Student: The target is the flagellar motor switch phosphatase FliN from Eubacteriales, possibly just one domain of it, and the starting design is a 78-residue minibinder.

Target: MSENFDRVLDIELKVSAILGRTQIALKDIFELSKGSLIELDTFEDQEVEITVNGRMIGYGQVVIVDDSFGVRITRILGEEELAKTLA

Starting design: SRRIRVALDNLTENAFLRLPQGFIIYRDEDGDLVIRRDGDEDEDEEVEFDQPLDELITVELVPPLDEEGNFPFVVTVN

In silico complex, binder last:
């Protein structure tokens, strides 16, 4: 195999979800401590965005069991839709 | 419906809070909260922000999913 082909094969796919966002005063960042809780703008029954290597590719439904959670992917964007998310 | 709440005790280098200007907040192996620029290896550098201290900033949580679609931490719903 060529060296260029090996470099292409090293590309990793990091699948992530944007679980939620919140706003905090910058000064309060320095008061964060062990045991602090952050309340996100996402509701437990809300869809969240799914990303691959930072690029939004779709949506998922948050699923919570006890105090653990996961995401069930519900929709993957098509090629044209993905181009719009980059604009 | 209830909002999702996240305990900072569960943050890690792989499941961190993202701040403006490329900063991240996570918990190191000793359990201490760390604030640094993403990709910065020198933790002794001063952390400076361009914004006034009383300005609201957006913080987002973007954890990776494992192969089963789970996040590697516990959330609380109240």
């Amino acid at each position: 195999m060529s060296e260029n082909f090996d470099r292409v094969l090293d590309i990793e796919l990091k699948v992530s979800a944007i679980l939620g966002r919140t706003q905090i005063a910058l000064k309060d960042i320095f008061e964060l401590s062990k045991g602090s809780l952050i309340e996100l703008d996402t509701f437990e029954d809300q869809e969240v965005e799914i990303t691959v290597n930072g690029r939004m590719i779709g949506y998922g439904q948050v699923v919570i069991v006890d105090d653990s959670f996961g995401v069930r992917i519900t929709r993957i964007l098509g090629e044209e839709e993905l181009a719009k998310t980059l604009a | 419906s209830r909002r999702i709440r996240v305990a900072l005790d569960n943050l890690t280098e792989n499941a961190f809070l993202r701040l403006p200007q490329g900063f991240i907040i996570y918990r190191d192996e000793d359990g201490d909260l760390v604030i640094r620029r993403d990709g910065d290896e020198d933790e002794d550098e001063e952390v400076e922000f361009d914004q006034p201290l009383d300005e609201l900033i957006t913080v987002e949580l973007v954890p990776p999913l494992d192969e089963e679609g789970n996040f590697p931490f516990v959330v609380t719903v109240n």

How does the binder sit?

Tutor: It pairs with the target backbone to backbone. Binder I4 and V6 run along target I38 to T42, and binder I57 to P63 along target A17 to I24. Binder F49 rests against target helix residues L26 and F30, while binder G69 and F71 hydrogen-bond to target V71 and F69, respectively. These complexes are models, and every binding outcome is predicted from them rather than measured.

Student: The first step combines L65A, N70D and F73K in the binder's loops. L65 touches target V15, S16 and V71, N70 grazes target F69 and G70, and F73 meets target L19. Weaker or stronger?

Tutor: Neither, by prediction. A65 and K73 have no lasting target contact, and D70 only brushes target L13. The lost contacts seem dispensable here. The starting design remains the current lead.

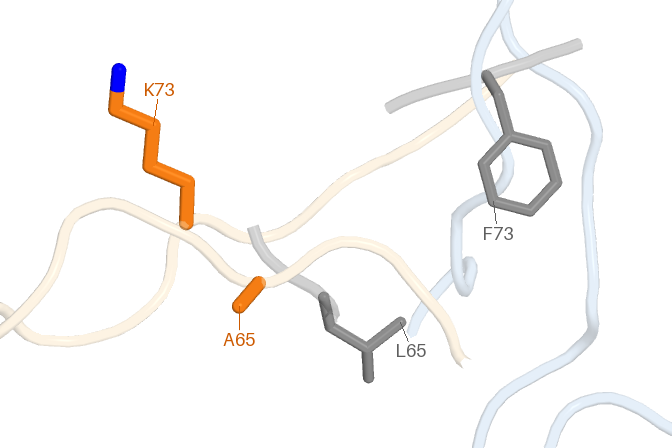
L65A and F73K, with the old binder overlaid on the new pose, old side chains gray and new ones orange; target residues, otherwise blue, are too distant to draw. These views use one predicted model apiece and draw its polar contacts as dashes; only those that persist from model to model count as bonds in the text.

Student: Binder loop residue L8 lies against target L32, S36 and I38. Would you classify L8D as affinity-enhancing, affinity-reducing or neutral?

Tutor: Neutral in the models. Aspartate hydrogen-bonds to the backbone of target G35 and S36, perhaps just repaying the cost of partly burying a charge.

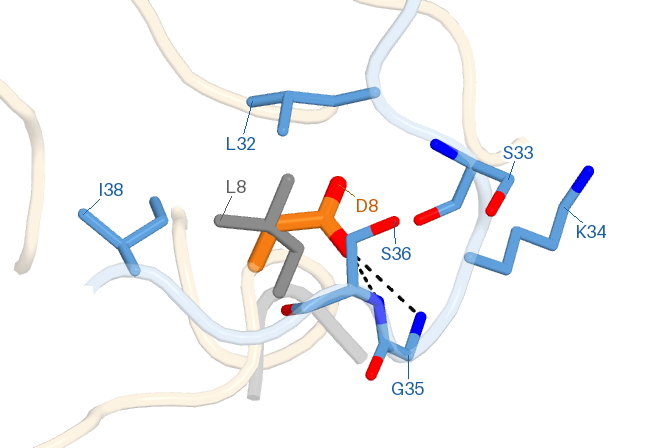
L8D beside target L32 to S36 and I38.

Student: Binder strand residue V59 pairs with target T22 and touches target I24. True or false: V59W weakens binding.

Tutor: False; predicted binding barely shifts. Tryptophan reaches target L26 and I29, but other binder contacts with that helix disappear, which may cancel the gain.

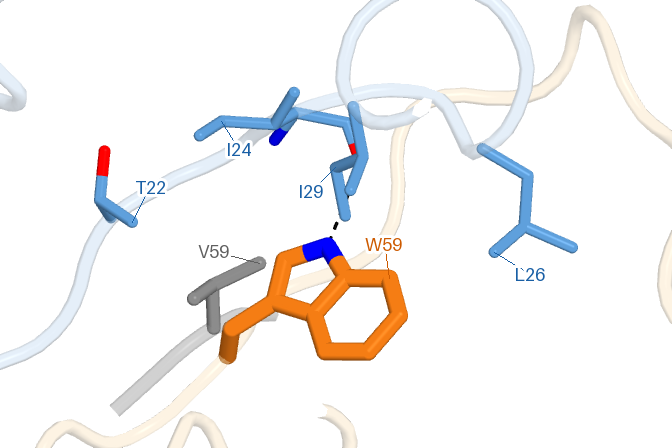
V59W with target T22, I24, L26 and I29.

Student: L8T replaces that loop leucine against target L32, S36 and I38. I'm worried it might wreck binding. Should I be?

Tutor: No, it is predicted to enhance it. Threonine keeps those contacts and hydrogen-bonds to the backbone of target S33. Its compact, branched shape probably suits this site. L8T joins the current lead.

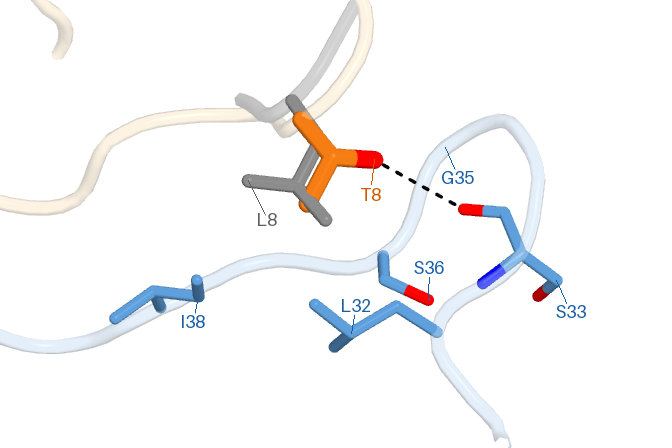
L8T with target L32, S33, G35, S36 and I38.

Student: V77, in the binder's terminal strand, grazes target E44. Is V77F harmful or helpful?

Tutor: Neither; it is computed to be roughly neutral. The ring settles against target E44 and I64, perhaps too peripherally to matter.

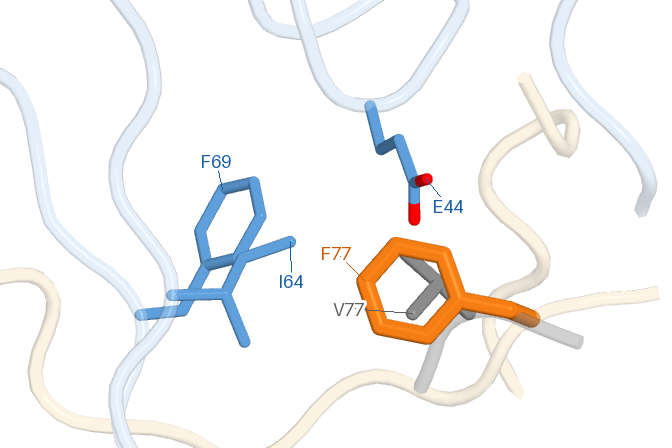
V77F with target E44, I64 and F69.

Student: Binder strand residue R27 only skims target S33 and K34. Weaker or stronger with R27M?

Tutor: Neither, the models say. Methionine lies against target K34, and removing a positive charge near that lysine apparently gains little.

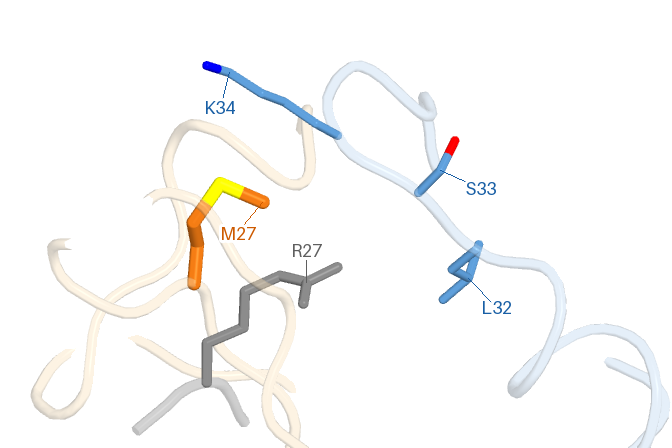
R27M with target L32, S33 and K34.

Student: Binder loop residue F49 covers target L26 and F30. How would you classify F49Q?

Tutor: As affinity-reducing, by prediction. Glutamine finds no stable contact, probably because a polar amide cannot replace an aromatic ring on this hydrophobic patch. F49 stays.

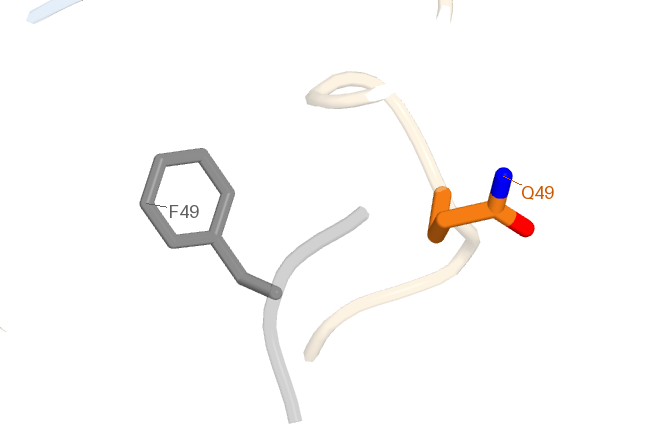
F49Q, with the old binder overlaid on the new pose and no target residue near enough to draw.

Student: Now come three loop swaps, T8V, Q51F and E55S. T8 contacts target L32, S33, S36 and I38, Q51 grazes target L26, and E55 bonds to that leucine's backbone. True or false: together they weaken binding.

Tutor: False; modelled binding hardly moves. V8 keeps target S36 and I38 but loses the others, F51 still only grazes, and S55 preserves the backbone bond, which needs no particular side chain. Individual effects could offset one another, and none of these swaps is carried forward.

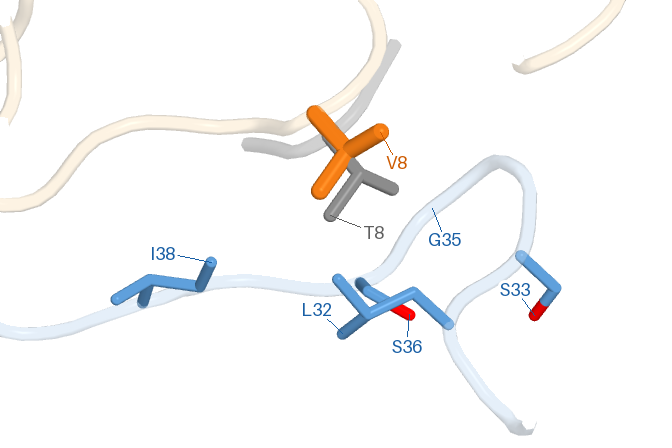
T8V with target L32, S33, G35, S36 and I38.

Student: Should I worry about Q51R, given that the glutamine brushes target L26?

Tutor: No, it is predicted to leave binding alone. Arginine touches that leucine just as lightly, suggesting this position contributes little.

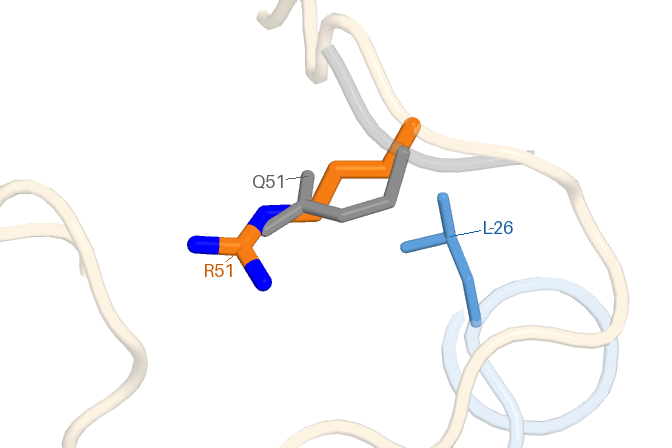
Q51R near target L26.

Student: Binder strand residue E60 forms a salt bridge with target R21. Is E60W harmful or helpful?

Tutor: Roughly neutral in the prediction. The bridge goes, but tryptophan lies against the arginine, and aromatic contact with a cation may compensate.

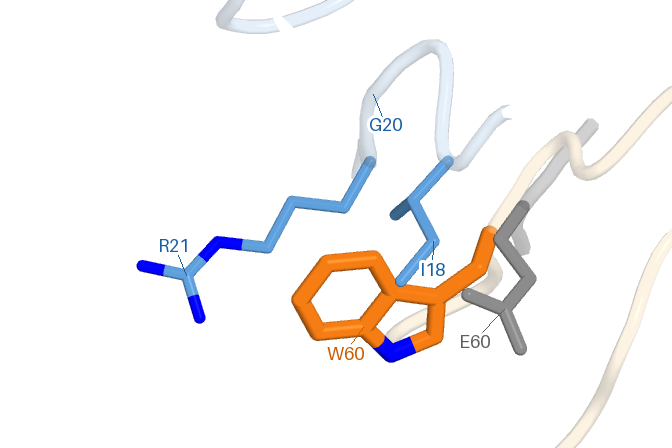
E60W with target I18, G20 and R21.

Student: Binder strand residue L17 leans on target I38. Weaker or stronger with L17F?

Tutor: Neither, as modelled. Phenylalanine meets the same isoleucine, so either hydrophobic side chain seems adequate.

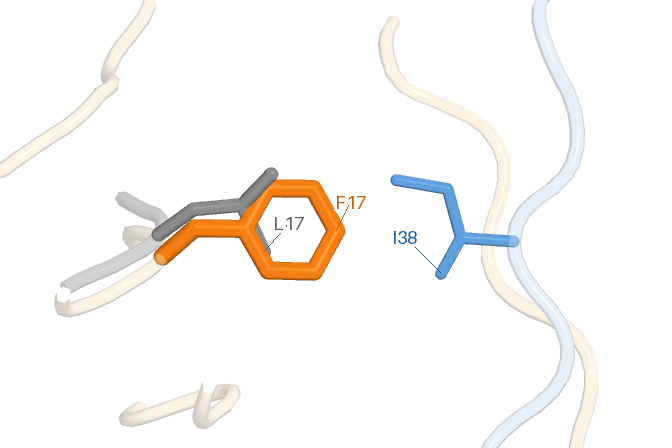
L17F beside target I38.

Student: Binder P63, at a strand's end, has a backbone bond with target A17 and touches target L19. Is P63V enhancing, reducing or neutral for affinity?

Tutor: Enhancing, by prediction. Valine keeps both contacts and also nestles against target A17, although binder F71 loses touch with that alanine. Valine favors strand geometry more than proline does, which may explain the gain. The current lead now carries L8T and P63V.

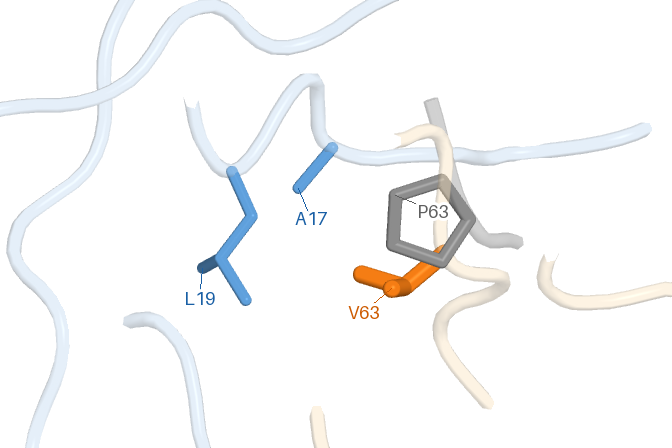
P63V with target A17 and L19.

Student: Next are R3A, I4T and F49E. In the binder's first strand, R3 touches target F43 and forms a salt bridge with target E39, while I4 meets target L40, T42 and E44. F49 covers target L26 and F30. True or false: binding weakens.

Tutor: True, it is predicted to become far weaker. A3 loses the bridge and target F43, T4 keeps its backbone pairing but loses target E44, and E49 makes no lasting contact. Losing the ring at 49 probably contributes, as with F49Q, but the blame cannot be apportioned. The current lead stands.

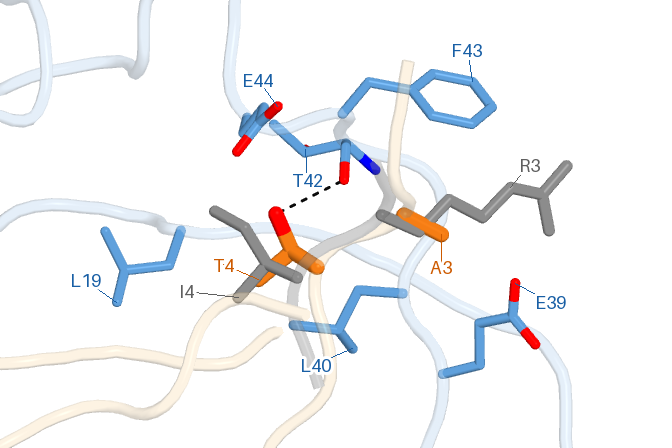
I4T and R3A with target L19, E39, L40, T42, F43 and E44.

Student: What about L53Q, L61M and V75M? Loop residue L53 touches target L26, K27 and F30, strand residue L61 target L19 and L40, and loop residue V75 target F69. Should I fear for binding?

Tutor: No, the models leave it about the same. Q53 loses its packing but holds its backbone bonds, which may be what matters there. Both methionines keep their predecessors' hydrophobic partners.

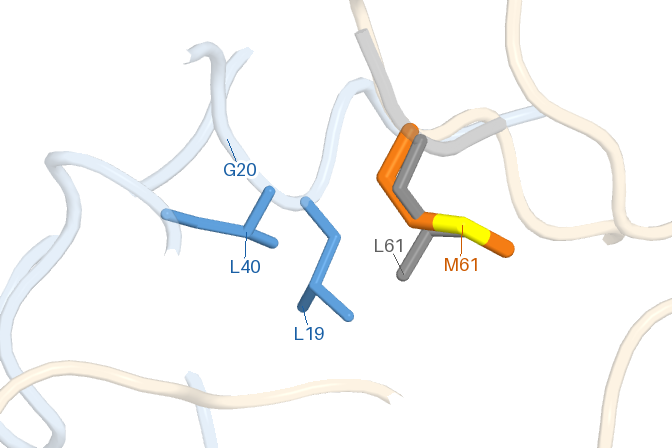
L61M with target L19, G20 and L40.

Student: Another step combines T8V, I25L and V74P. T8 hydrogen-bonds to the backbone of target S33, G35 and S36, strand residue I25 touches target I29, and loop residue V74 grazes target F69. Harmful or helpful?

Tutor: Helpful, in the prediction. V8 gives up the side-chain hydrogen bonds and sits against target L32, S36 and I38. L25 also meets target L32, and P74 rests on target F69. Better hydrophobic contact is a plausible reason, but no single swap earns the credit, and T8V is neutral in its earlier combination. All three enter the current lead.

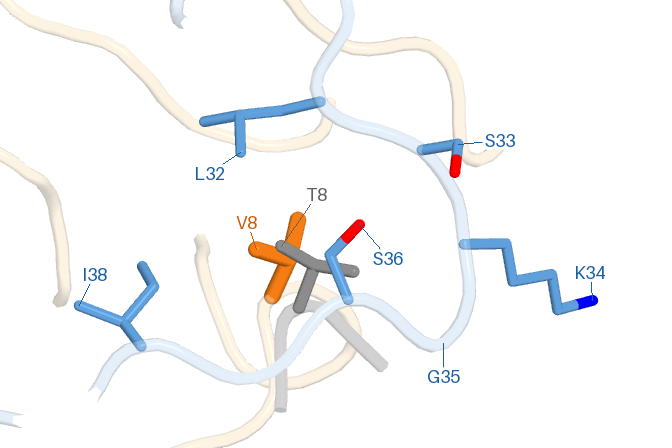
T8V beside target L32 to S36 and I38.

Student: Binder strand residue R3 lies across target E39 and F43. Weaker or stronger with R3I?

Tutor: Weaker, as computed. Isoleucine touches both, but offers no positive charge to this acidic stretch, which may be the cost. Some contacts with target I29, L32 and F69 also slip. R3 stays.

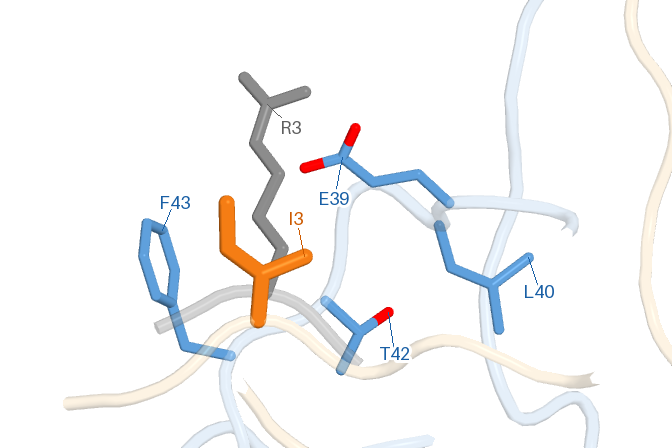
R3I with target E39, L40, T42 and F43.

Student: Consider V63A, P72Y and P74Q. V63 contacts target A17 and L19, loop residue P72 has no regular partner, and P74 rests on target F69. How would you classify this variant?

Tutor: Affinity-reducing in the models, so it is set aside. A63 keeps both partners, Y72 finds none, and Q74 shifts to target S68. Alanine's weaker strand preference or the lost proline contact could be responsible; this step cannot separate the swaps.

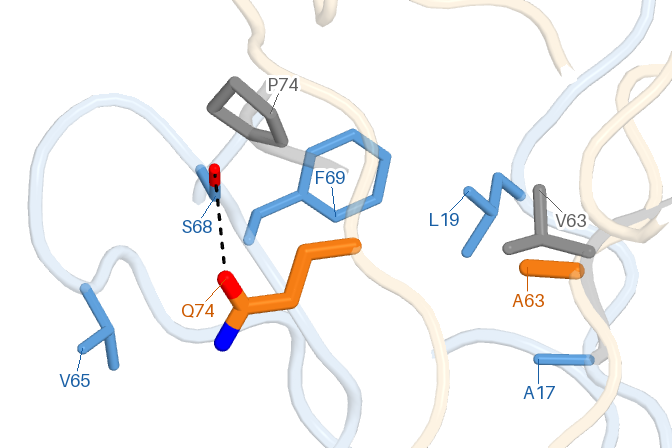
V63A and P74Q with target A17, L19, V65, S68 and F69.

Student: Binder loop residue G69 has a backbone bond with target V71. True or false: G69D weakens binding.

Tutor: True, predicted binding falls. Aspartate loses that bond, and binder F71 loses both target L19 and its backbone bond to target F69. The glycine's bond also vanishes harmlessly in the first step, so the likelier cause is wider distortion of a loop that relies on glycine's flexibility. G69 stays.

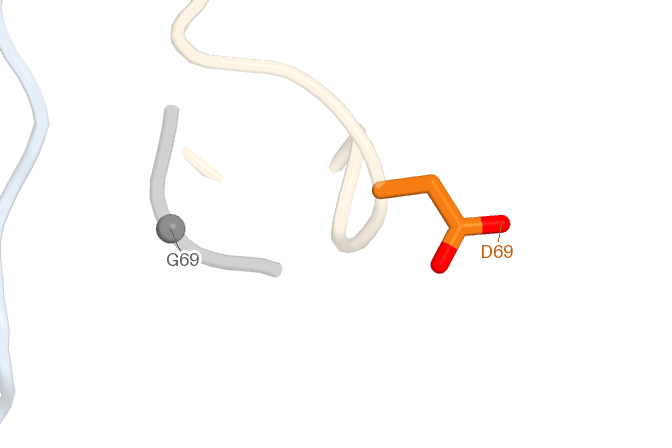
G69D, with the old binder overlaid on the new pose and no target residue near enough to draw.

Student: Which design comes out best overall?

Tutor: The one carrying L8V, I25L, P63V and V74P relative to the start. It is predicted to bind far better than the starting design, and its interface is modelled with confidence.

Final design: SRRIRVAVDNLTENAFLRLPQGFILYRDEDGDLVIRRDGDEDEDEEVEFDQPLDELITVELVVPLDEEGNFPFPVTVN

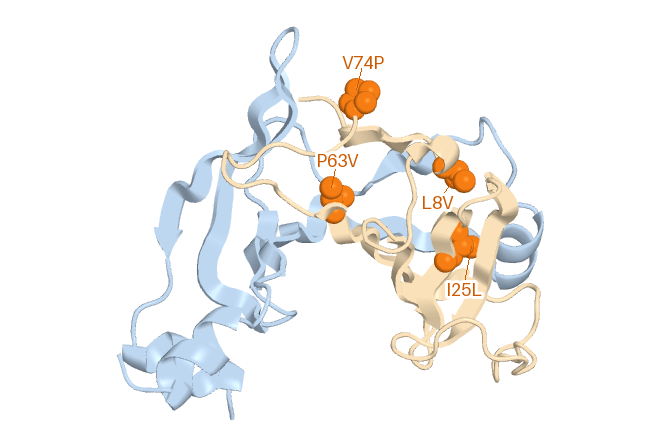
The final complex, with the target pale blue, the binder pale orange and side chains that differ from the start as orange spheres.

Student: So what does this target want from a binder?

Tutor: The predictions favor backbone pairing through binder positions 4 to 6 and 57 to 63, lined with hydrophobic side chains such as I4, I57 and L61. They favor valine over proline at 63, and a small branched residue, threonine or valine, at 8. Phenylalanine at 49 covers target L26 and F30, arginine at 3 faces target E39, and glycine at 69 appears to keep binder F71 seated. Binder L25 and P74 are supported only as a group with V8.

They disfavor polar replacements at 49, isoleucine in place of arginine at 3, and aspartate at 69. Larger aromatic side chains at 17, 59, 60 or 77 bring no predicted gain, even where they touch more of the target.